Editing a minibinder against an odorant-binding protein

The surface that the binder covered was mostly helical. It took in a hydrophobic helix near the target's N terminus, a polar loop, and a patch of methionines and leucines bordered by lysines. The target was general odorant-binding protein 83a-like isoform X1 from Phymastichus coffea, and the binder was a helical miniprotein of 86 residues.

Target sequence: MNFHLVFCLFVIGMLFKSTEGGNKMDLEGLKDMLKPMSKSCKTKTGVSDAVVAGTKDGLFPKERPLMCFLKCLSVMLKAMNKKGEFTLRDLNKQIDLLIMEDLAPRMKAVVKKCVDNVPPSDDPCELAYNMVVCGYNEDSSLYFLPS

Starting binder sequence: DDEDEVLQAIERALQGMTREQLEDILRRLRAALSGDEFEDARRAIDDALGSDISDQTARFAILLFLQELIETFGLDAAEARRILAQ

Folding the sequences together gives this model.
């Protein structure tokens, strides 16, 4: 057993001894969590602040920097798996892990419709773009990317 | 499944931690991630420690990071639960 696995098990053990939980995230909490992730993904992809800000108004130009920015965020949230895919199982798992109970059913309904309706793609940036656009069009009130 | 239960327990534990405890976990995780394959993870930790993020953002960033480590090492969730119940 390597040191990384032993360290992870030790950290997990320490965390379980502190068993009292708090509240999971609402939309504002998600936006706050995404701020440092968005900064990192902007650096990696070169997408402009103006293009990202426009998405809050439903403006999703089909441009490579934006598409790969959305892919970068999807990977960081673990909504997209390492194969570059979105599955309903993975999406529901992340919603249950991160999102407060009274918001989670609305998000699950959106992701189910989008998993059902967005065609597969060999291009993870294009797939992430299509999934986010689908989610926005399905319920824009749930859109949580920071500007 | 069993991995989901472990991650939910980690989430609950993180909710009970102070900012100081959360930052200590991040520093310990950074120190343990010494290989080239963890360069992106170390950079993400450095960004989190250097940014003016909320405690809740730090908790969920740590949670997502631990989820990645569990998936990368292929941790058996049933065995992890048995060990942690000790």
């Amino acid at each position: 057993m390597n040191f990384h696995l032993v360290f992870c098990l030790f950290v997990i053990g320490m965390l379980f001894k502190s068993t009292e939980g708090g509240n999971k995230m609402d939309l504002e909490g998600l936006k706050d969590m995404l701020k440092p992730m968005s900064k990192s993904c902007k650096t990696k992809t070169g997408v402009s602040d103006a293009v990202v800000a426009g998405t809050k108004d439903g403006l999703f130009p089909k441009e490579r920097p934006l598409m790969c920015f959305l892919k970068c965020l999807s990977v960081m949230l673990k909504a997209m798996n390492k194969k570059g895919e979105f599955t309903l199982r993975d999406l529901n798992k992340q919603i249950d892990l991160l999102i407060m109970e009274d918001l989670a059913p609305r998000m699950k309904a959106v992701v189910k419709k989008c998993v059902d309706n967005v065609p597969p793609s060999d291009d993870p940036c294009e797939l992430a773009y299509n999934m986010v656009v689908c989610g926005y069009n399905e319920d824009s009130s749930l859109y949580f990317l920071p500007s | 499944d069993d991995e989901d239960e472990v991650l939910q327990a980690i989430e609950r534990a993180l909710q009970g931690m102070t900012r100081e405890q959360l930052e200590d976990i991040l520093r310990r995780l950074r120190a343990a991630l010494s290989g080239d394959e963890f360069e992106d993870a170390r950079r993400a930790i450095d960004d989190a420690l250097g940014s003016d993020i909320s405690d809740q953002t730090a908790r969920f960033a740590i949670l997502l990071f631990l989820q990645e480590l569990i998936e990368t090492f292929g941790l058996d969730a049933a065995e992890a639960r048995r060990i942690l119940a000790q």

All structures and outcomes here came from a structural model, so they are plausible predictions that no experiment has checked. Each mutant was made from, and compared with, the best design up to that point, called the incumbent. Edits always refer to binder residues.

1. A44V enlarged Ala44 in helix 3, which had no stable contact with the target. The edit was computed to be neutral, and the starting design remained the incumbent. Val44 lay against the target's Pro36, Met37 and Met76, and the binder's Gln56 picked up target Met25. Valine suits such nonpolar neighbors, but the added contact was apparently not enough to matter by itself.

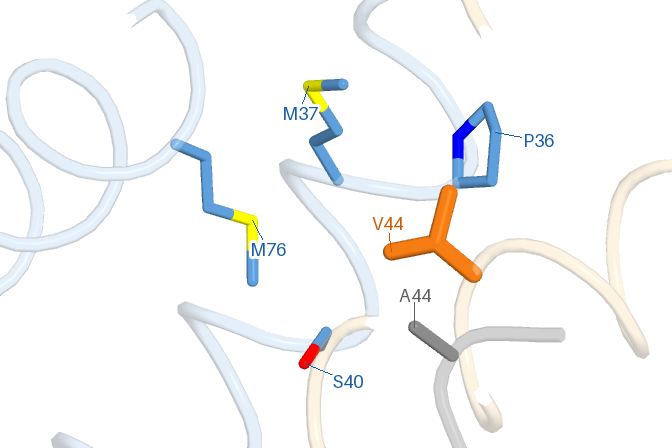
A44V beside target Pro36, Met37, Ser40 and Met76, with the old side chain gray, the new one orange and target residues blue, as in every close-up. Only one of the repeated predictions is pictured each time, with dashes for its possible hydrogen bonds; a bond that most other predictions lack is treated as absent in the text.

2. This mutant combined A13R in helix 1 with Q56F and E68A in helix 4. Ala13 had rested on the target's Leu15, Gln56 had hydrogen-bonded to the backbone of its Asn23, and Glu68 had formed salt bridges with its Lys78 and Lys82. The combination was computed to be unfavorable. The binder could no longer be placed reliably, so no new contacts could be read. Removing polar partners or putting a charge beside a leucine could each have contributed.

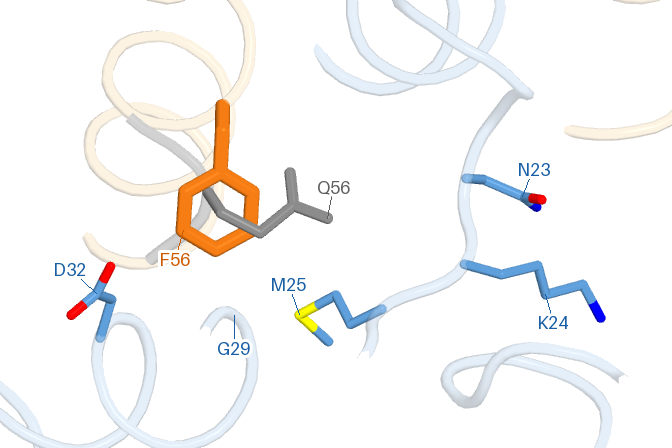
Q56F with target Asn23, Lys24, Met25, Gly29 and Asp32.

3. Q15R in helix 1 came with E68Q and F73L in helix 4. Gln15 had lain along the target's Gly21 and Gly22 and hydrogen-bonded to its Asn23 backbone, Glu68 had paired with its two lysines, and Phe73 had touched its His4. Together the edits were computed to be unfavorable, and no trustworthy arrangement of the complex emerged. Glutamine keeps the shape of glutamate without the charge, so lost salt bridges were a plausible cause, although the other edits could not be excluded.

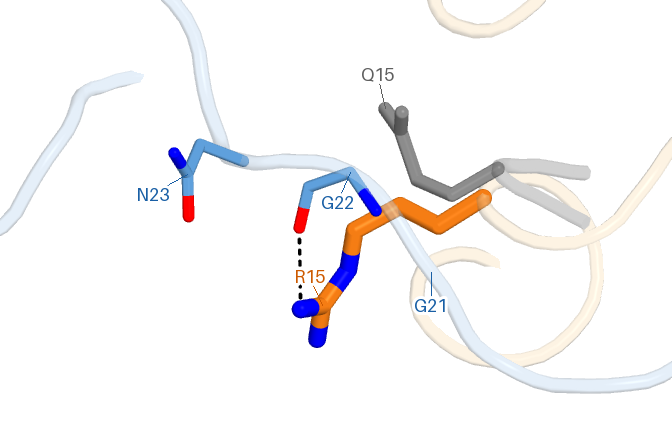
Q15R next to target Gly21, Gly22 and Asn23.

4. V6A shortened Val6 in helix 1, which only grazed the target's Phe16. The mutant was computed to be about level with the incumbent and was not kept. Ala6 made no lasting contact, suggesting that the valine had contributed little to the interface.

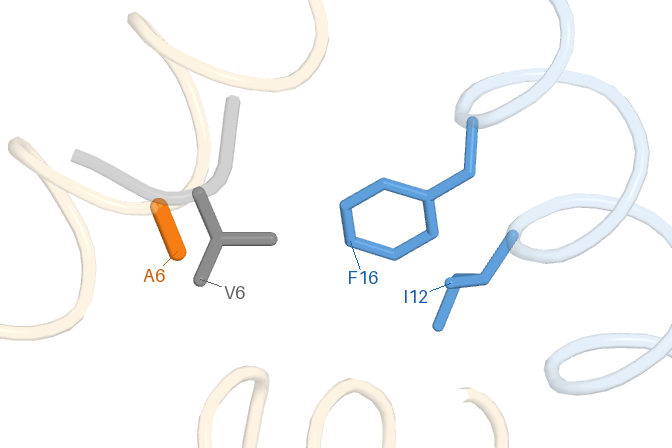
V6A with target Ile12 and Phe16.

5. Q15R returned, now with R28Q in helix 2 and E68I. Gln15 had followed the target loop from Gly21 to Asn23, Arg28 had brushed target Phe7, and Glu68 had bridged target Lys78 and Lys82. This set was computed to be unfavorable, and it left the binder's position uncertain. Isoleucine offers a lysine no opposite charge, which again pointed toward Glu68, though Q15R was also a recurring suspect.

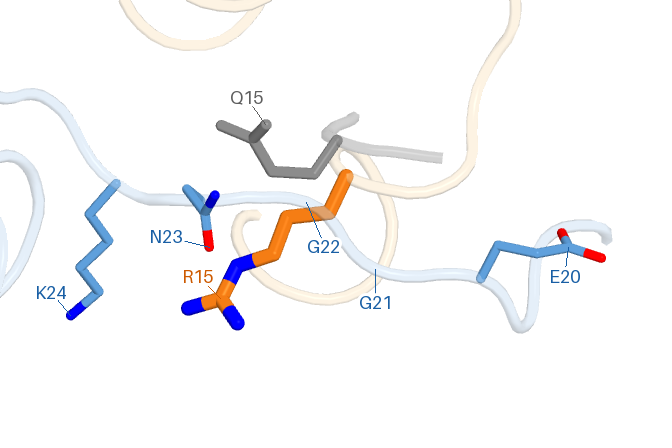
Q15R and the target loop from Glu20 to Lys24.

6. V6T put a similarly sized polar residue in place of Val6, at the fringe of target Phe16. The effect was computed to be neutral, so the incumbent stood. Thr6 had no persistent partner, and the salt bridge from binder Glu3 to target Lys93 disappeared. With both alanine and threonine tolerated, position 6 seemed peripheral.

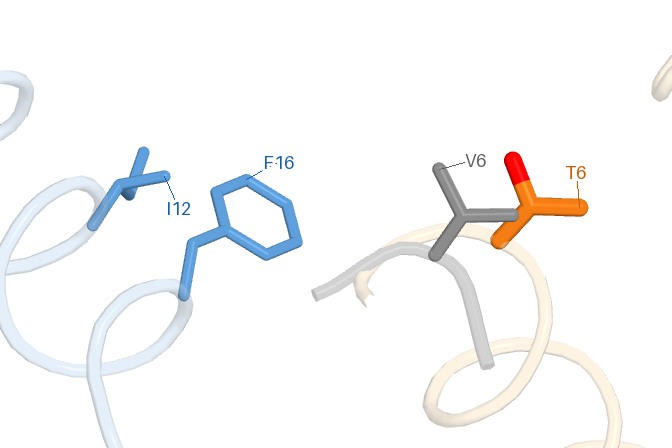
V6T with target Ile12 and Phe16.

7. E11R, A44V and A61L changed helices 1, 3 and 4, respectively. Glu11 had leaned on target Lys24, Ala44 had lacked a steady partner, and Ala61 had scarcely reached target Met33. The mutant was computed to be strongly favorable and became the incumbent, carrying all three edits forward. Arg11 hydrogen-bonded to the target's Asn23 and Leu97 backbone, while staying against Lys24 despite their like charges. Val44 met target Pro36 and Met76, and Leu61 reached target Met37. In helix 3, the binder's Asp40 settled against target Lys44 and Met76, and its Arg43 hydrogen-bonded to target Ser40. Hydrogen bonds from binder Gln8 to target Lys24 and from binder Gln56 to target Asn23 were lost. Fuller packing against the methionines and the arginine's new bonds may both have helped. Since A44V alone had been neutral, the gain probably required at least one of the other edits.

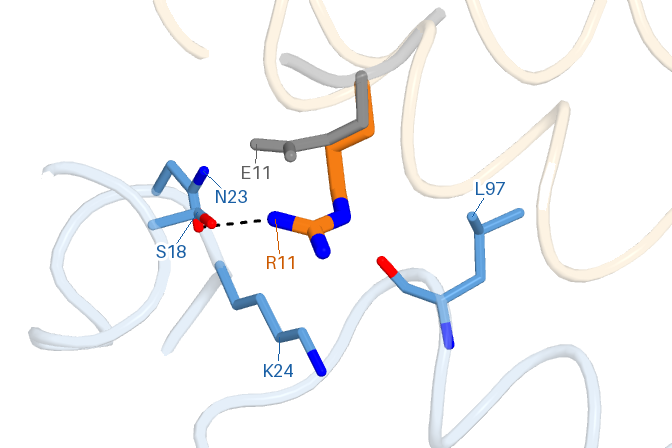
E11R with target Ser18, Asn23, Lys24 and Leu97, the old binder overlaid on the new pose.

8. R11M, R12M and Q15W all fell in helix 1. Arg11 had engaged the target's Asn23, Lys24 and Leu97, Arg12 had just reached Asn23, and Gln15 had hydrogen-bonded to that residue's backbone. Against the new incumbent, they were computed to be strongly unfavorable. Neither methionine held a contact, and Trp15 touched Asn23 without the hydrogen bond. The binder's Gln8 and Gln56 also lost contacts. Hydrophobic side chains were probably a poor match for this polar loop, though no edit could be singled out.

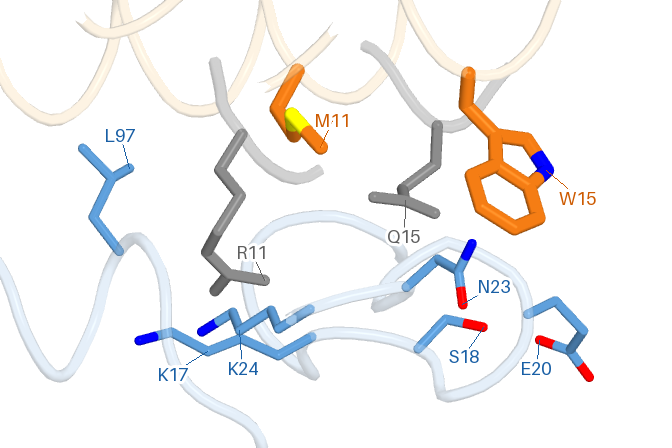
R11M and Q15W with target residues including Glu20, Asn23, Lys24 and Leu97.

9. F60L removed the ring of Phe60 in helix 4, which had covered the target's Lys24, Met25 and Leu98. This single edit was computed to be unfavorable. Leu60 kept Met25 and Leu98 but exchanged Lys24 for target Met33, and the binder shifted. Its Thr57 and Glu71 gained contacts, while its Gln8 and Arg11 let go of target Leu97. The broad ring likely filled this site in a way that the smaller leucine could not.

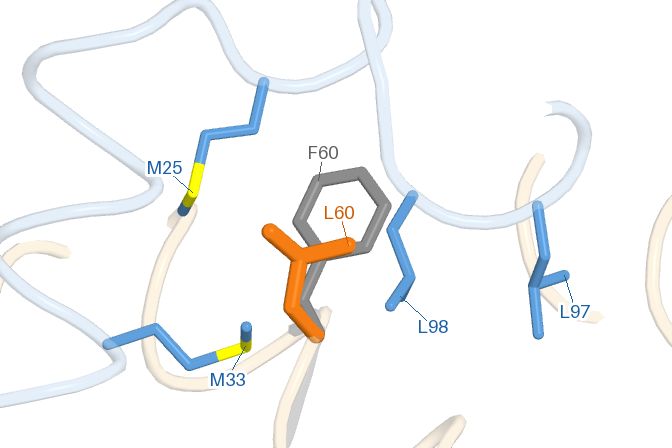
F60L with target Met25, Met33, Leu97 and Leu98, the old binder overlaid on the new pose.

10. R12G, T57W and R81I altered helices 1, 4 and 5. Arg12 had skimmed target Asn23, Thr57 had sat on target Met33, and Arg81 had no regular partner. The result was computed to be highly unfavorable. Trp57 still touched Met33, while Gly12 and Ile81 made no stable contact. The binder moved, gaining some contacts but losing those of its Glu3 with target Lys93 and its Gln8 with target Asp96 and Leu97. Tryptophan's bulk may have displaced it, and glycine may have weakened helix 1.

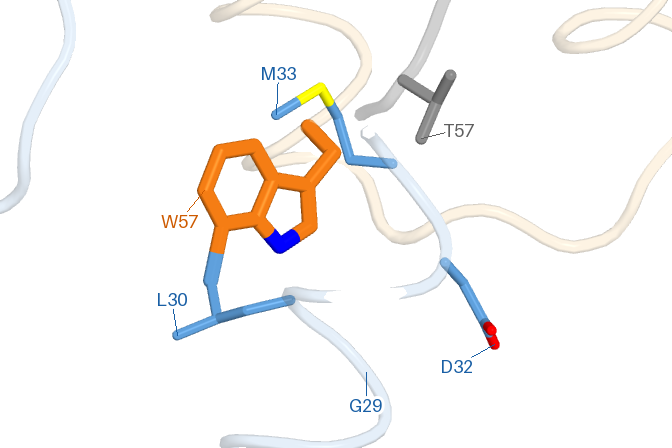
T57W with target Gly29, Leu30, Asp32 and Met33.

11. R43S trimmed Arg43 in helix 3, which had hydrogen-bonded to the target's Ser40 and lain against both Ser40 and Thr43. The edit was computed to be unfavorable. The new serine made only glancing contact with Ser40. Although serine can form hydrogen bonds, it was presumably too short to replace arginine's combination of reach and packing.

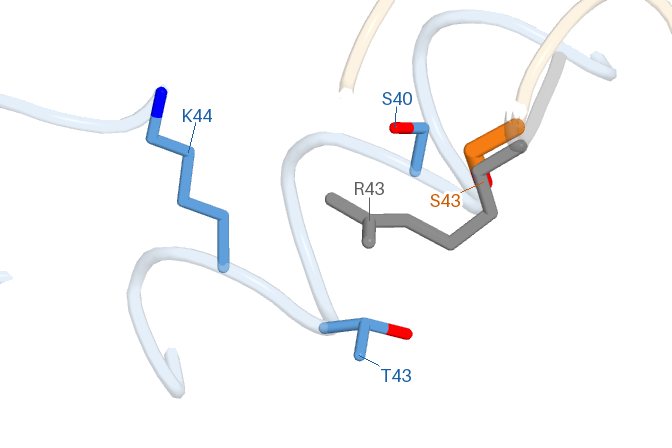
R43S with target Ser40, Thr43 and Lys44.

12. V44Y placed an aromatic ring where Val44 had met target Pro36 and Met76. This mutant was computed to be strongly unfavorable. Tyr44 touched the target's Pro36, Met37, Ser40 and Met76 and hydrogen-bonded to the Met37 backbone. However, the binder shifted, parting its Asp40 from Met76 and its Arg43 from Ser40. Tyrosine was probably too large for a site that accepted alanine and valine, and made its contacts at its neighbors' expense.

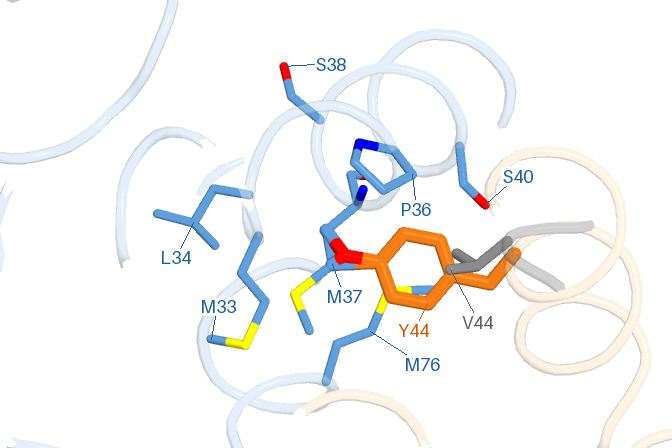
V44Y with target residues including Pro36, Met37, Ser40 and Met76.

13. E3R and R12L in helix 1 were joined by E68N in helix 4. Glu3 had formed a salt bridge with target Lys93, Arg12 had grazed target Asn23, and Glu68 had paired with target Lys78 and Lys82. The trio was computed to be very unfavorable. Leu12 found target Gly21 and Gly22, but Arg3 had no steady partner and Asn68 hardly reached Lys78. The binder's Gln56 and Glu71 also lost packing. Removing acids that faced lysines was a likely cause, although the edits were not tested separately.

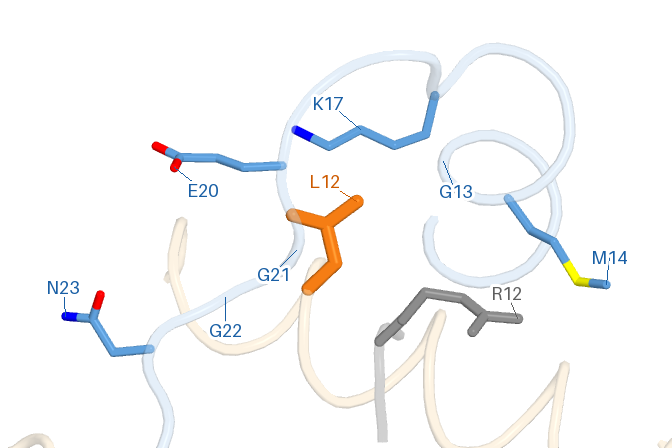
R12L with target residues including Lys17, Glu20, Gly21 and Gly22.

14. Q56Y replaced Gln56 in helix 4, which rested against target Met25. It was computed to be unfavorable by a wide margin. Tyr56 held no stable contact, and the losses spread to the hydrogen bonds from binder Arg43 to target Ser40 and from binder Thr72 to target Lys82. A rigid ring may not have fitted where flexible glutamine did, a reading consistent with the earlier mutant containing Q56F.

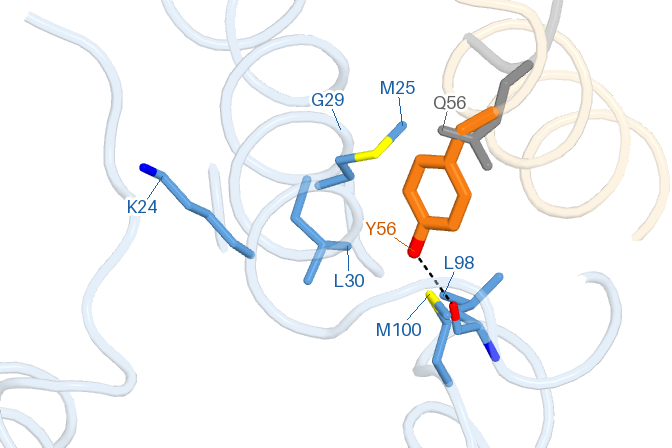
Q56Y with target residues including Lys24, Met25, Gly29 and Leu30.

15. Q8D introduced an acid in helix 1, where Gln8 had hydrogen-bonded to the target's Asp96 backbone and touched its Leu97. The edit was computed to be favorable, and this mutant became the incumbent. Asp8 only brushed Leu97. The binder's Glu71 gained a salt bridge with target Lys93 but lost packing on target Lys78, its Asp4 lost packing on Lys93, and its Arg11 lost the bond to Leu97. These contacts did not readily explain the gain. Extra negative charge near a lysine-rich surface was one possibility.

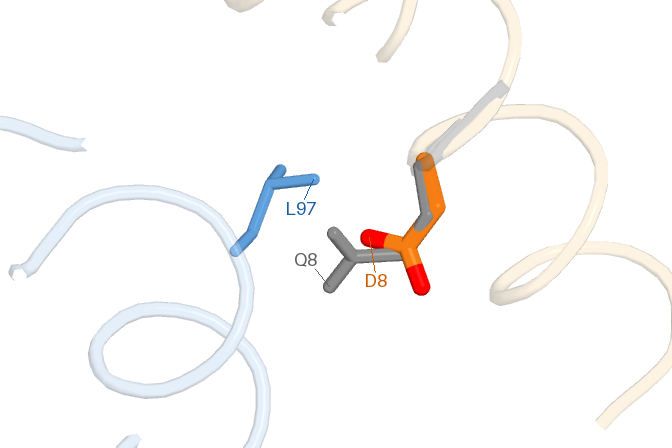
Q8D with target Leu97, the old binder overlaid on the new pose.

16. R43L, L64F and R81M changed helices 3, 4 and 5. Arg43 had held the target's Ser40 and Thr43, Leu64 had nestled among its Met33, Leu77 and Leu98, and Arg81 had come to rest on its Phe16. The mutant was computed to be strongly unfavorable, and no dependable placement was found. Losing the Arg43 hydrogen bonds probably contributed, as R43S had suggested, and phenylalanine may have crowded the leucine's site.

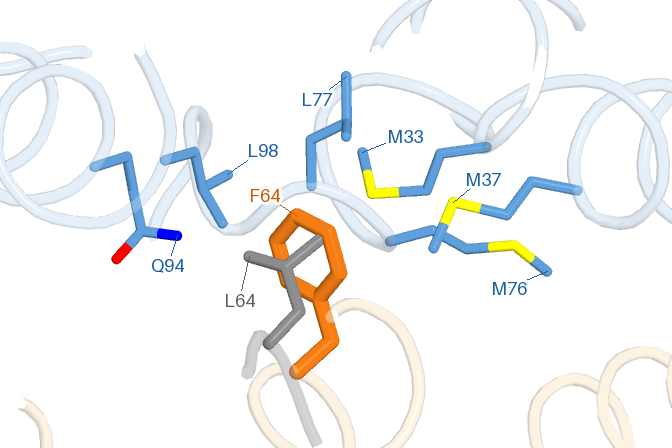
L64F with target residues including Met33, Met37, Leu77 and Leu98.

The best design overall was mutant 15, which carried Q8D, E11R, A44V and A61L. Relative to the start it was computed to be strongly favorable, and its interface was predicted with confidence.

Final binder sequence: DDEDEVLDAIRRALQGMTREQLEDILRRLRAALSGDEFEDARRVIDDALGSDISDQTARFLILLFLQELIETFGLDAAEARRILAQ

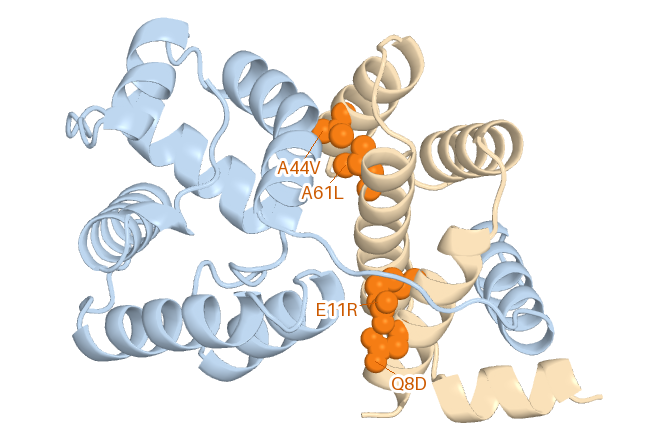
The whole final complex, with the target pale blue, the binder pale orange and the side chains that differ from the start as orange spheres.

Against this target, the predictions favored a hydrophobic center of well-matched size. The binder's Phe60, Leu61 and Leu64 covered the target's Met25, Met33, Met37, Leu77 and Leu98, while its Val44 met target Pro36, Met37 and Met76. Leucine at position 60 was disfavored, as was tyrosine at 44 or 56. Larger aromatics at 57 and 64 were also suspect, though tested only alongside other edits.

Around that center, the predictions favored long polar side chains: Arg43 facing target Ser40, and Arg11 and Gln15 along the target loop. The benefit of Arg11 could not be separated from that of Val44 and Leu61. Acids at binder positions 3, 4, 68 and 71 matched the target's Lys78, Lys82 and Lys93, and every mutant lacking Glu68 fared worse, although none changed it alone. Aspartate was preferred to glutamine at position 8, while position 6 tolerated both small replacements. The changes to avoid, by these predictions, were stripping the acids, turning the loop-facing residues hydrophobic, and adding bulk that disturbed neighboring contacts.